Designing a minibinder against a heavy-metal-associated domain

A histidine lodged between two cysteines marks one end of the binding site on this target, a heavy-metal-associated domain-containing protein from Methylobacillus. The rest of the site runs across helices bearing several glutamates to a loop with a glycine and a tyrosine. The structures and binding effects described here may be plausible, but all are computed and none is measured.

Target sequence: MSYLHTNQVLMETKSMYVFKVNDISCNHCVQSITQAALEVDNNAKVNVDISSKTVSIESNADQALFREAITEAGYTPEQ

Starting minibinder, 86 residues: SNPMNKELRKKMIKALDKYLIQIKKKIKDGDEKMYPYEDLVLRLISKLKKDKVTEEEMELYVRQFKYIRRLMKKTPGIEDVDVDVD

This is the structural model for those sequences.
């Protein structure tokens, strides 16, 4: 059983995107950014760290879509 | 500065104020899911009220306004505010 699982794992990959977003300031920023990211990919794994001002997104969708979504939500991700 | 820029900003602020009134009513009624929307609206109002807004900034703020309007259209109990931003 493990050898069949190994083959399927090699065919399934996700990217991890990390954005520095210096204008994160409060807990509502977490919810706003998370909502924006989930509109790009409803299955994305999103973490917003207020203290480090970092947004981490695990997804197969294009990084540019997440950058635009965060920007449209009113935040300024670093390039 | 562009007089059309100032007039458009006034129209957008007016529309955002109308959304804000409705959002605040839902918050008062216990709908905690509205707090992120209140944050989005207040932050854009603040940006639109700056003394100087470049054309590049204005293009961005129009996109952010369209995003907010899309969210409001999807939100039950929020009346859409029809404003031409083009």

The binder uses its second and third helices. On helix 2, Y35 and P36 rest against target H28 and Q31, while D39, R43 and K47 reach target D23, G74 and Y75. On helix 3, L60, Q64 and Y67 cover target T71, E72 and A73, and R63 and R70 form salt bridges with target E68 and E39. Every mutation is in the binder, and each design is compared with the template, the best design up to that point.

(1) P36V with D82E leaves predicted binding about the same. On helix 2, valine keeps the proline's contact with target Q31 and adds S32, while loop position 82 has no steady target contact either way. The hydrogen bond from D39 to target Y75 and the salt bridge from R43 to target D23 disappear, perhaps offsetting the extra packing. Neither mutation is kept.

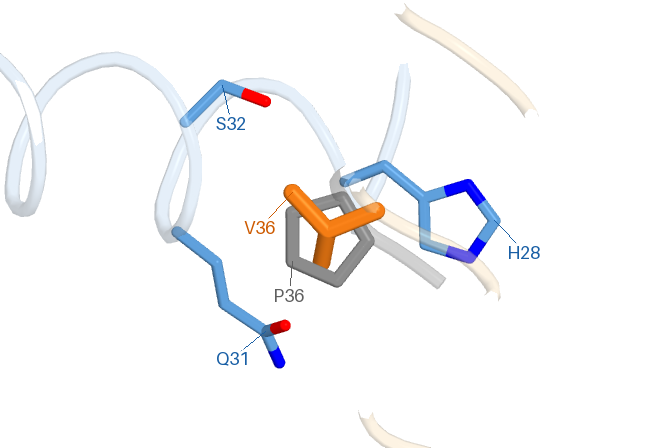
P36V beside target H28, Q31 and S32, with the old side chain gray, the new one orange and target residues blue. The close-ups each come from a single predicted structure, whose polar contacts are dashed; the text goes by what most predictions agree on, which may be fewer bonds.

(2) L40I, L60Y, Q64T and Y67I together come out far behind in the prediction. L40 only grazes target S32 and A73, but the other three form the helix 3 contact with target T71 to A73, including a hydrogen bond from Q64 to the T71 backbone. No reliable binding arrangement emerges. Threonine and isoleucine may be too short to reach, though no single mutation can be blamed.

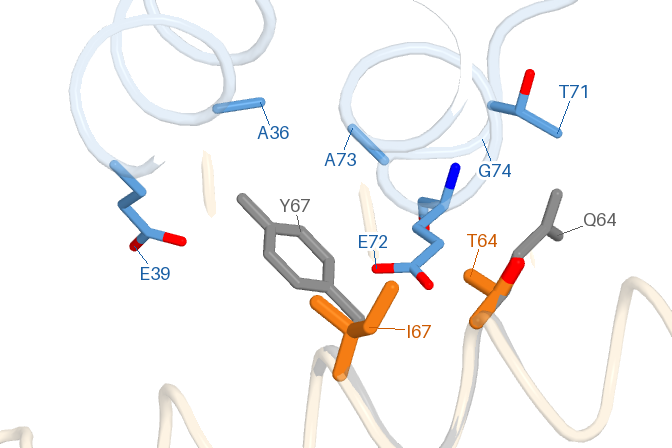
Y67I and Q64T laid onto the earlier pose, with target A36, E39 and T71 to G74.

(3) The pair D51S and L60S is predicted to weaken binding greatly, and the binder cannot be placed with confidence. D51 lies in a loop without steady target contact, whereas L60 leans on target T71. Both serine here and tyrosine in design 2 accompany large losses, suggesting that this spot suits a medium-sized aliphatic side chain.

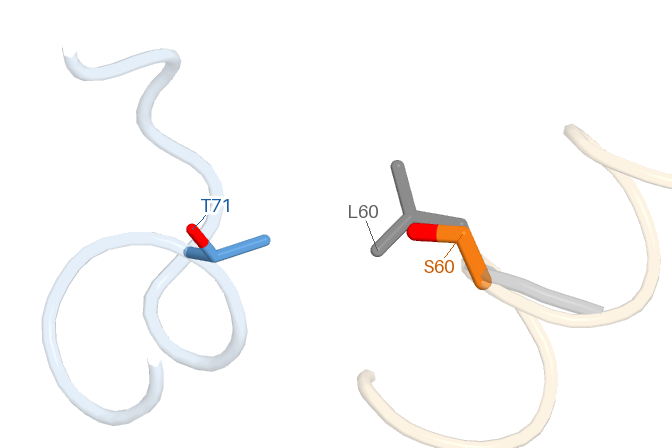
L60S laid onto the earlier pose, beside target T71.

(4) For Y37E with L71A, the predicted effect is strongly negative. In the template both residues merely brush target Q35, and L71 also brushes E39; the variant's position on the target is uncertain. Such light contacts do not explain the loss. A new carboxylate near an acidic surface, or poorer packing within the binder, might contribute.

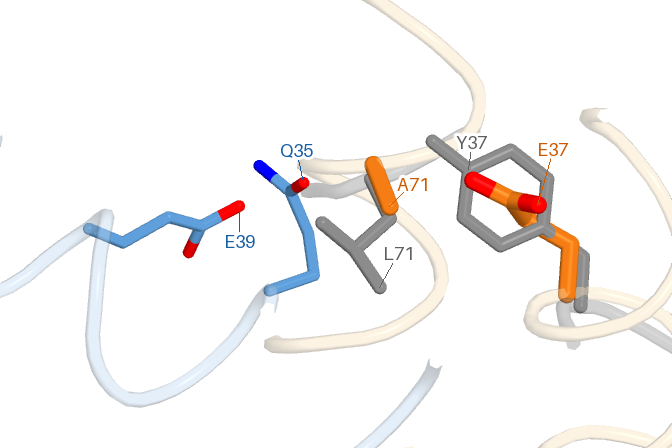
L71A and Y37E near target Q35 and E39.

(5) Combining L8I, D39H, T54S and M58H gives a design that comes out ahead in the prediction. Of the four positions, only 39, on helix 2, steadily touches the target. Histidine retains the aspartate's hydrogen bond to target Y75 and adds packing against H28 and C29. A ring that can both pack and hydrogen bond plausibly suits this corner, although the other mutations may share the credit. All four enter the template.

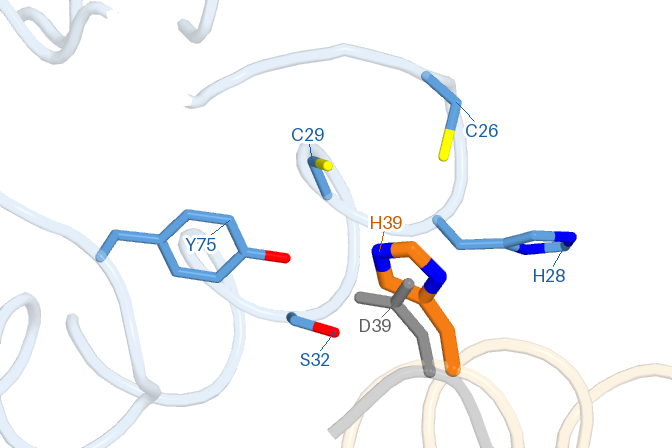
D39H among target C26, H28, C29, S32 and Y75.

(6) R43I and R70H have a large negative predicted effect. In the template, R43 forms a salt bridge with target D23, hydrogen bonds to the G74 backbone and lies against Y75, while R70 pairs with target E39 and E72. Isoleucine cannot make those polar contacts, and histidine is shorter and mostly uncharged. Either change could explain why no dependable complex is found.

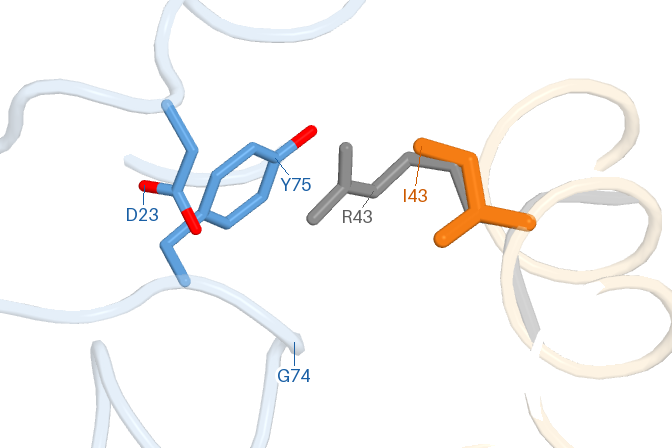
R43I laid onto the earlier pose, with target D23, G74 and Y75.

(7) With L71N and K74R, both on helix 3, the design falls behind in the prediction. Asparagine turns a glancing contact into a hydrogen bond with target Q35, and arginine preserves the lysine's salt bridge to target E39. These contacts do not account for the decline. Leucine may matter for the binder's own structure, since it favors helices more than asparagine does.

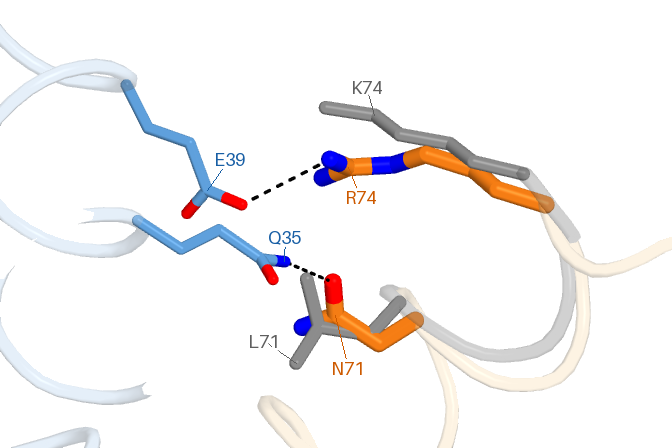
L71N and K74R facing target Q35 and E39.

(8) L40Y with Y67V is predicted to weaken binding sharply. L40 packs against target S32 in the template, and Y67 covers target E72 and A73; the variant has no trustworthy placement. Tyrosine may crowd the first spot while valine underfills the second, an inference consistent with the loss that accompanies Y67I in design 2.

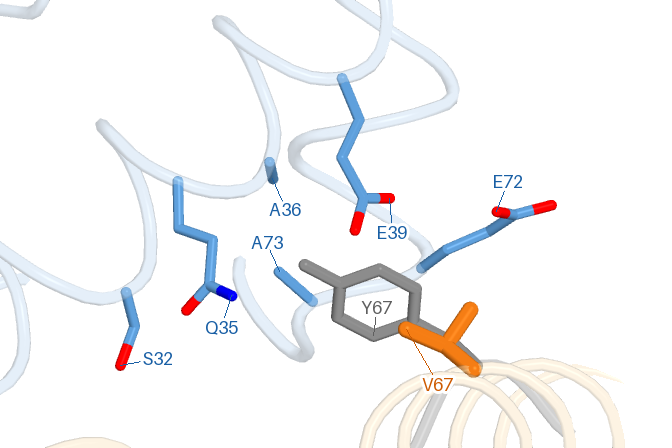
Y67V laid onto the earlier pose, with target S32, Q35, A36, E39, E72 and A73.

(9) The predicted effect of Y35H and Y37I is roughly neutral. Histidine packs against target H28 as tyrosine does, so either ring seems acceptable at position 35. Isoleucine gives up the packing and hydrogen bond between Y37 and target Q35, and R70 loses its salt bridge to target E72, with little apparent net cost. The template stays unchanged.

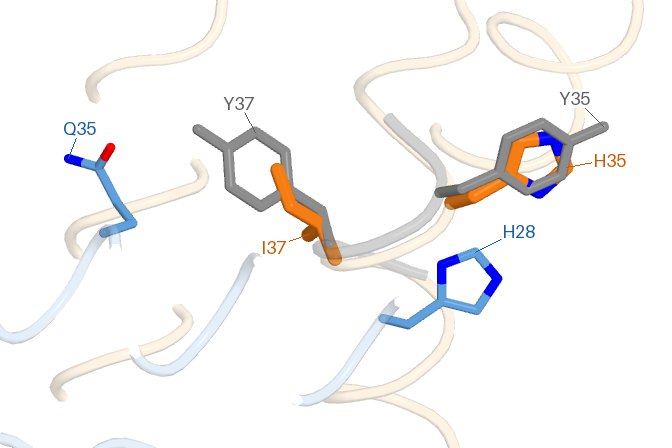
Y35H and Y37I with target H28 and Q35.

(10) P36V, now paired with Y37A, is predicted to strengthen binding. Packing at position 36 shifts from target Q31 to S32, and alanine lets go of target Q35. Elsewhere, Y67 gains contact with target E39, while Q64 loses its hydrogen bond to the target T71 backbone. Valine may seat helix 2 better, but design 1 shows no gain with it, so its value may depend on context. Both mutations are carried forward.

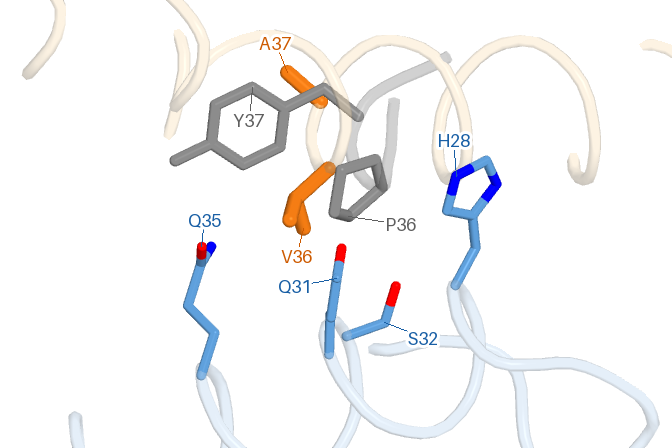
P36V and Y37A with target H28, Q31, S32 and Q35.

(11) R63H and Y67I put the design far behind in the prediction, with no convincing bound arrangement. R63 only skims target E68 and T71 in this template. Y67, however, hydrogen bonds to target E39 and packs against E39, E72 and A73. Isoleucine has neither its reach nor its hydroxyl, making Y67I the likelier cause, though losing a positive charge near the glutamates could also matter.

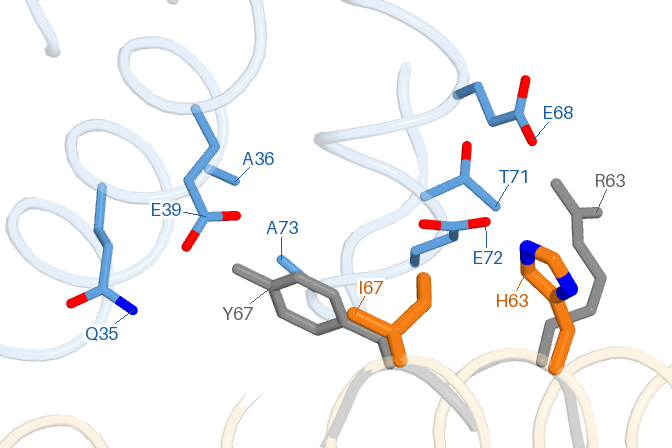
Y67I and R63H laid onto the earlier pose, with target Q35, A36, E39, E68 and T71 to A73.

(12) For H39Y with L71Y, the predicted effect is negative. Y39 spreads over target C26, H28 and C29 but lacks the histidine's hydrogen bond to Y75, and Y71 packs against and hydrogen bonds to target Q35. Q64 regains the target T71 backbone, and K74 pairs with target E39, which Y67 no longer contacts. The added bulk may disturb Y67 more than the new contacts repay.

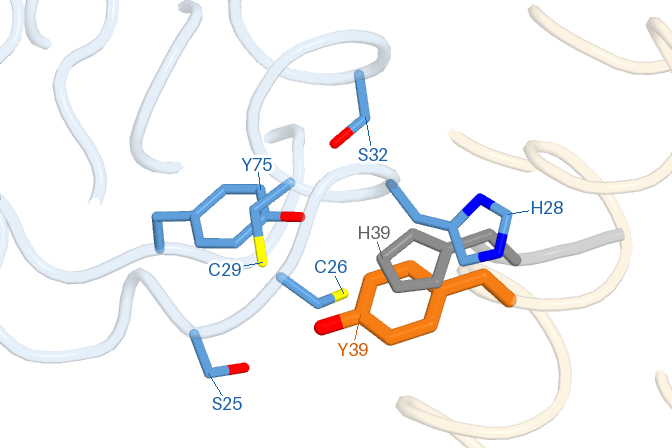
H39Y among target S25, C26, H28, C29, S32 and Y75.

(13) A37Y and L40Q, both on helix 2, come out ahead in the prediction. The restored tyrosine hydrogen bonds to target Q35, while glutamine trades the leucine's packing on target A73 for a light touch on S32 and A73. Q64 recovers its hydrogen bond to the target T71 backbone, and H39 loses its own to target Y75. A flexible, neutral side chain at 40 may help the helices settle, but its effect is not isolated. This design becomes the template.

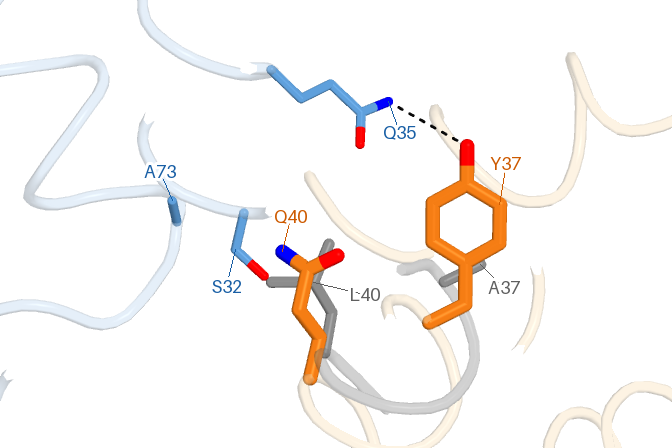
L40Q and A37Y with target S32, Q35 and A73.

(14) R43L with L71K is predicted to weaken binding substantially. L43 packs against target G74 and Y75 but cannot donate the arginine's hydrogen bond to the G74 backbone. K71 gains a salt bridge to target E39 as Y67 loses its packing there, and H39 picks up target C29 and Y75. As in design 6, a purely hydrophobic residue at 43 appears inadequate, though L71K may add to the loss.

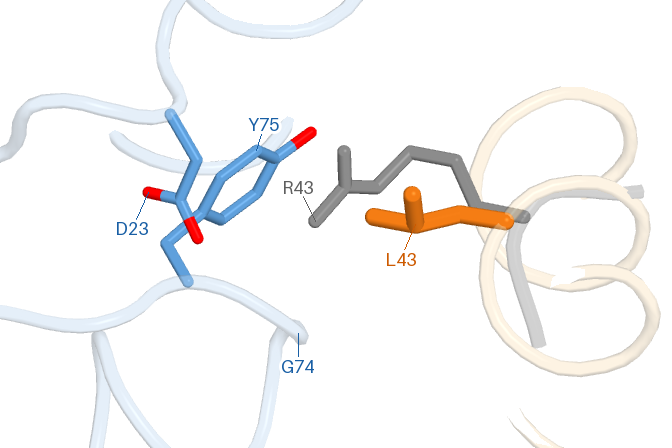
R43L beside target D23, G74 and Y75.

(15) The predicted effect of Y37V with Y67F is large and negative. Valine loses the hydrogen bond to target Q35. Phenylalanine still covers target E72 and A73 and adds A36, but without a hydroxyl it no longer engages E39. Because designs 9 and 10 give up Y37 without a net penalty, the missing hydroxyl at 67 is the more probable explanation.

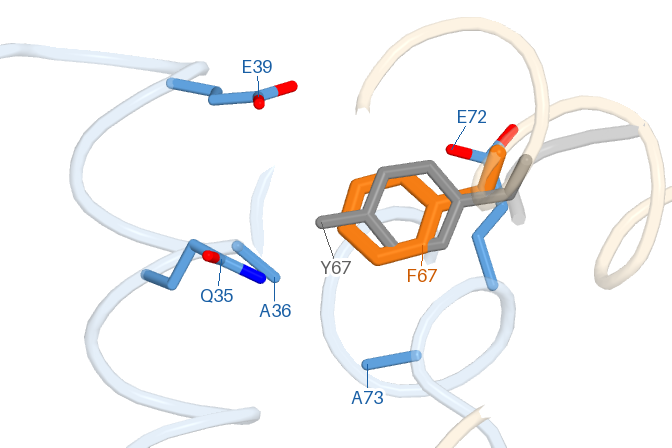
Y67F with target Q35, A36, E39, E72 and A73.

(16) Q40M and R43K leave the design behind in the prediction. Methionine packs against target S32, and lysine keeps both the hydrogen bond to the target G74 backbone and the contact with Y75, so the contacts offer no clear cause. Arginine's flat guanidinium group may suit the tyrosine ring better, or position 40 may prefer glutamine's polar tip.

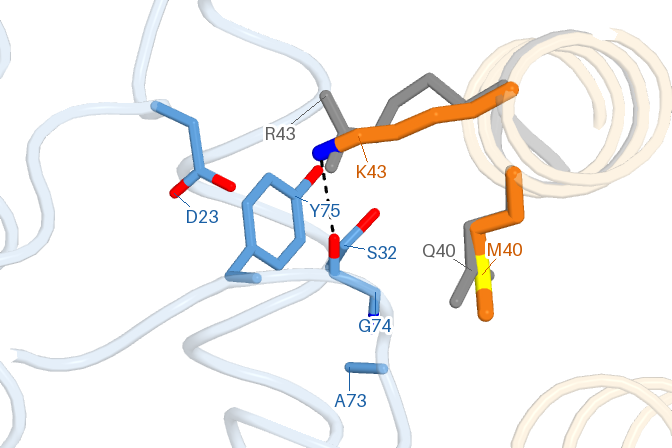
R43K and Q40M with target D23, S32 and A73 to Y75.

(17) Together, H39M, K47L, R63K and Q64T have a strongly negative predicted effect, and the binding geometry becomes uncertain. In the template, H39 rests on target H28, R63 pairs with target E72, and K47 and Q64 hydrogen bond to the target backbone at G74 and T71, respectively. Leucine cannot make such a bond and threonine probably cannot reach, but the four effects are inseparable.

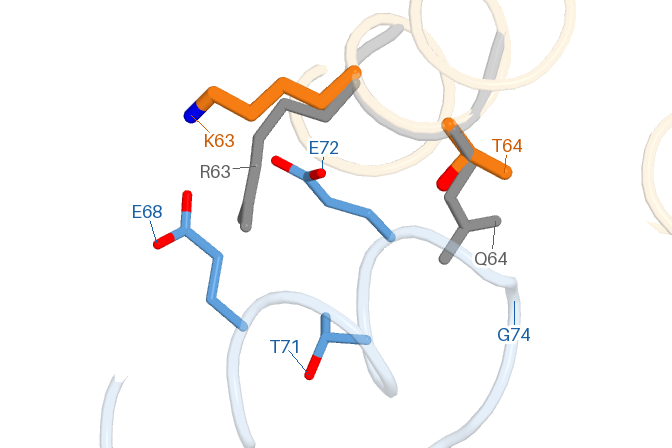
Q64T and R63K laid onto the earlier pose, with target E68, T71, E72 and G74.

(18) Q40R with L71R comes out well behind in the prediction. R40 hydrogen bonds to the side chain and backbone of target S32, and R71 forms a salt bridge with target E39. V36, Y37 and H39 also gain contacts, with target Q35, E39 and Y75 respectively. Y67, however, stops packing against target E39 and A73, suggesting that the long arginines unseat a more valuable contact.

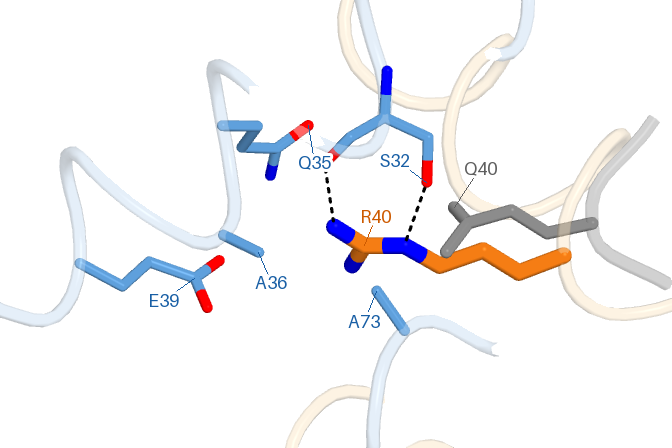
Q40R with target S32, Q35, A36, E39 and A73.

(19) R63Q and Q64L are predicted to weaken binding markedly, and no credible complex results. Glutamine lacks the charge that pairs R63 with target E72. Leucine lacks the amide with which Q64, lying against target E72 and G74, binds the T71 backbone. This part of helix 3 appears to need its polar chemistry, though either mutation might be responsible.

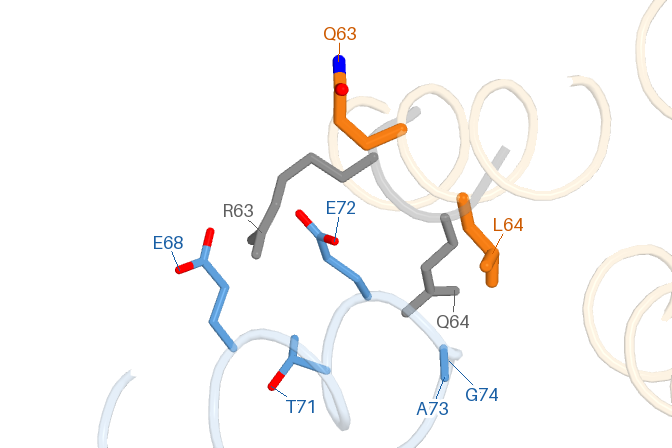
Q64L and R63Q laid onto the earlier pose, with target E68 and T71 to G74.

The best design overall is design 13, which differs from the start by L8I, P36V, D39H, L40Q, T54S and M58H. It comes out far ahead of the starting design in the prediction, and its interface is modelled with confidence.

Final sequence: SNPMNKEIRKKMIKALDKYLIQIKKKIKDGDEKMYVYEHQVLRLISKLKKDKVSEEEHELYVRQFKYIRRLMKKTPGIEDVDVDVD

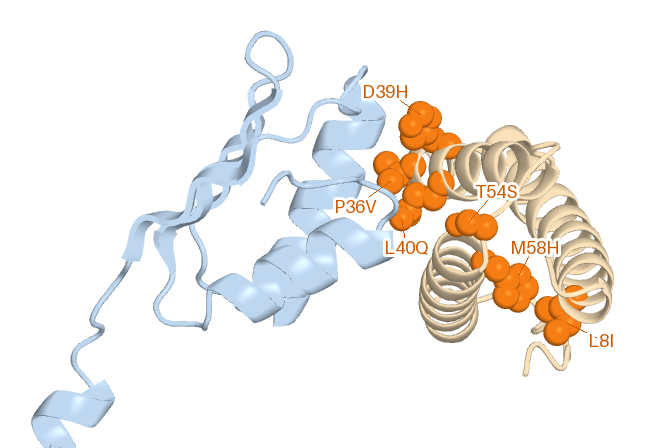
The final complex, with the target pale blue, the binder pale orange and side chains that differ from the start as orange spheres.

Since mutations always come in groups, the preferences at individual positions remain inferences. The predictions favor an interface built around binder Y67, whose ring covers target E72 and A73 and whose hydroxyl meets E39. They also favor long hydrogen-bond donors, R43, K47 and Q64, for the target backbone at G74 and T71, with arginines at binder positions 63 and 70 facing the glutamates. Near target H28, Q31 and S32, the preferred binder residues are a ring at 35, valine at 36, histidine at 39 and neutral glutamine at 40. Binder position 37 seems more tolerant, accepting tyrosine, isoleucine or alanine in suitable company.

The predictions argue against shortening Y67 or removing its hydroxyl, against hydrophobic replacements for the backbone-binding residues, and against changing binder L60 or L71, where every substitution tried accompanies a loss. Added hydrogen bonds and salt bridges are no assurance of a predicted gain, particularly when they come at the expense of Y67's fit against the target.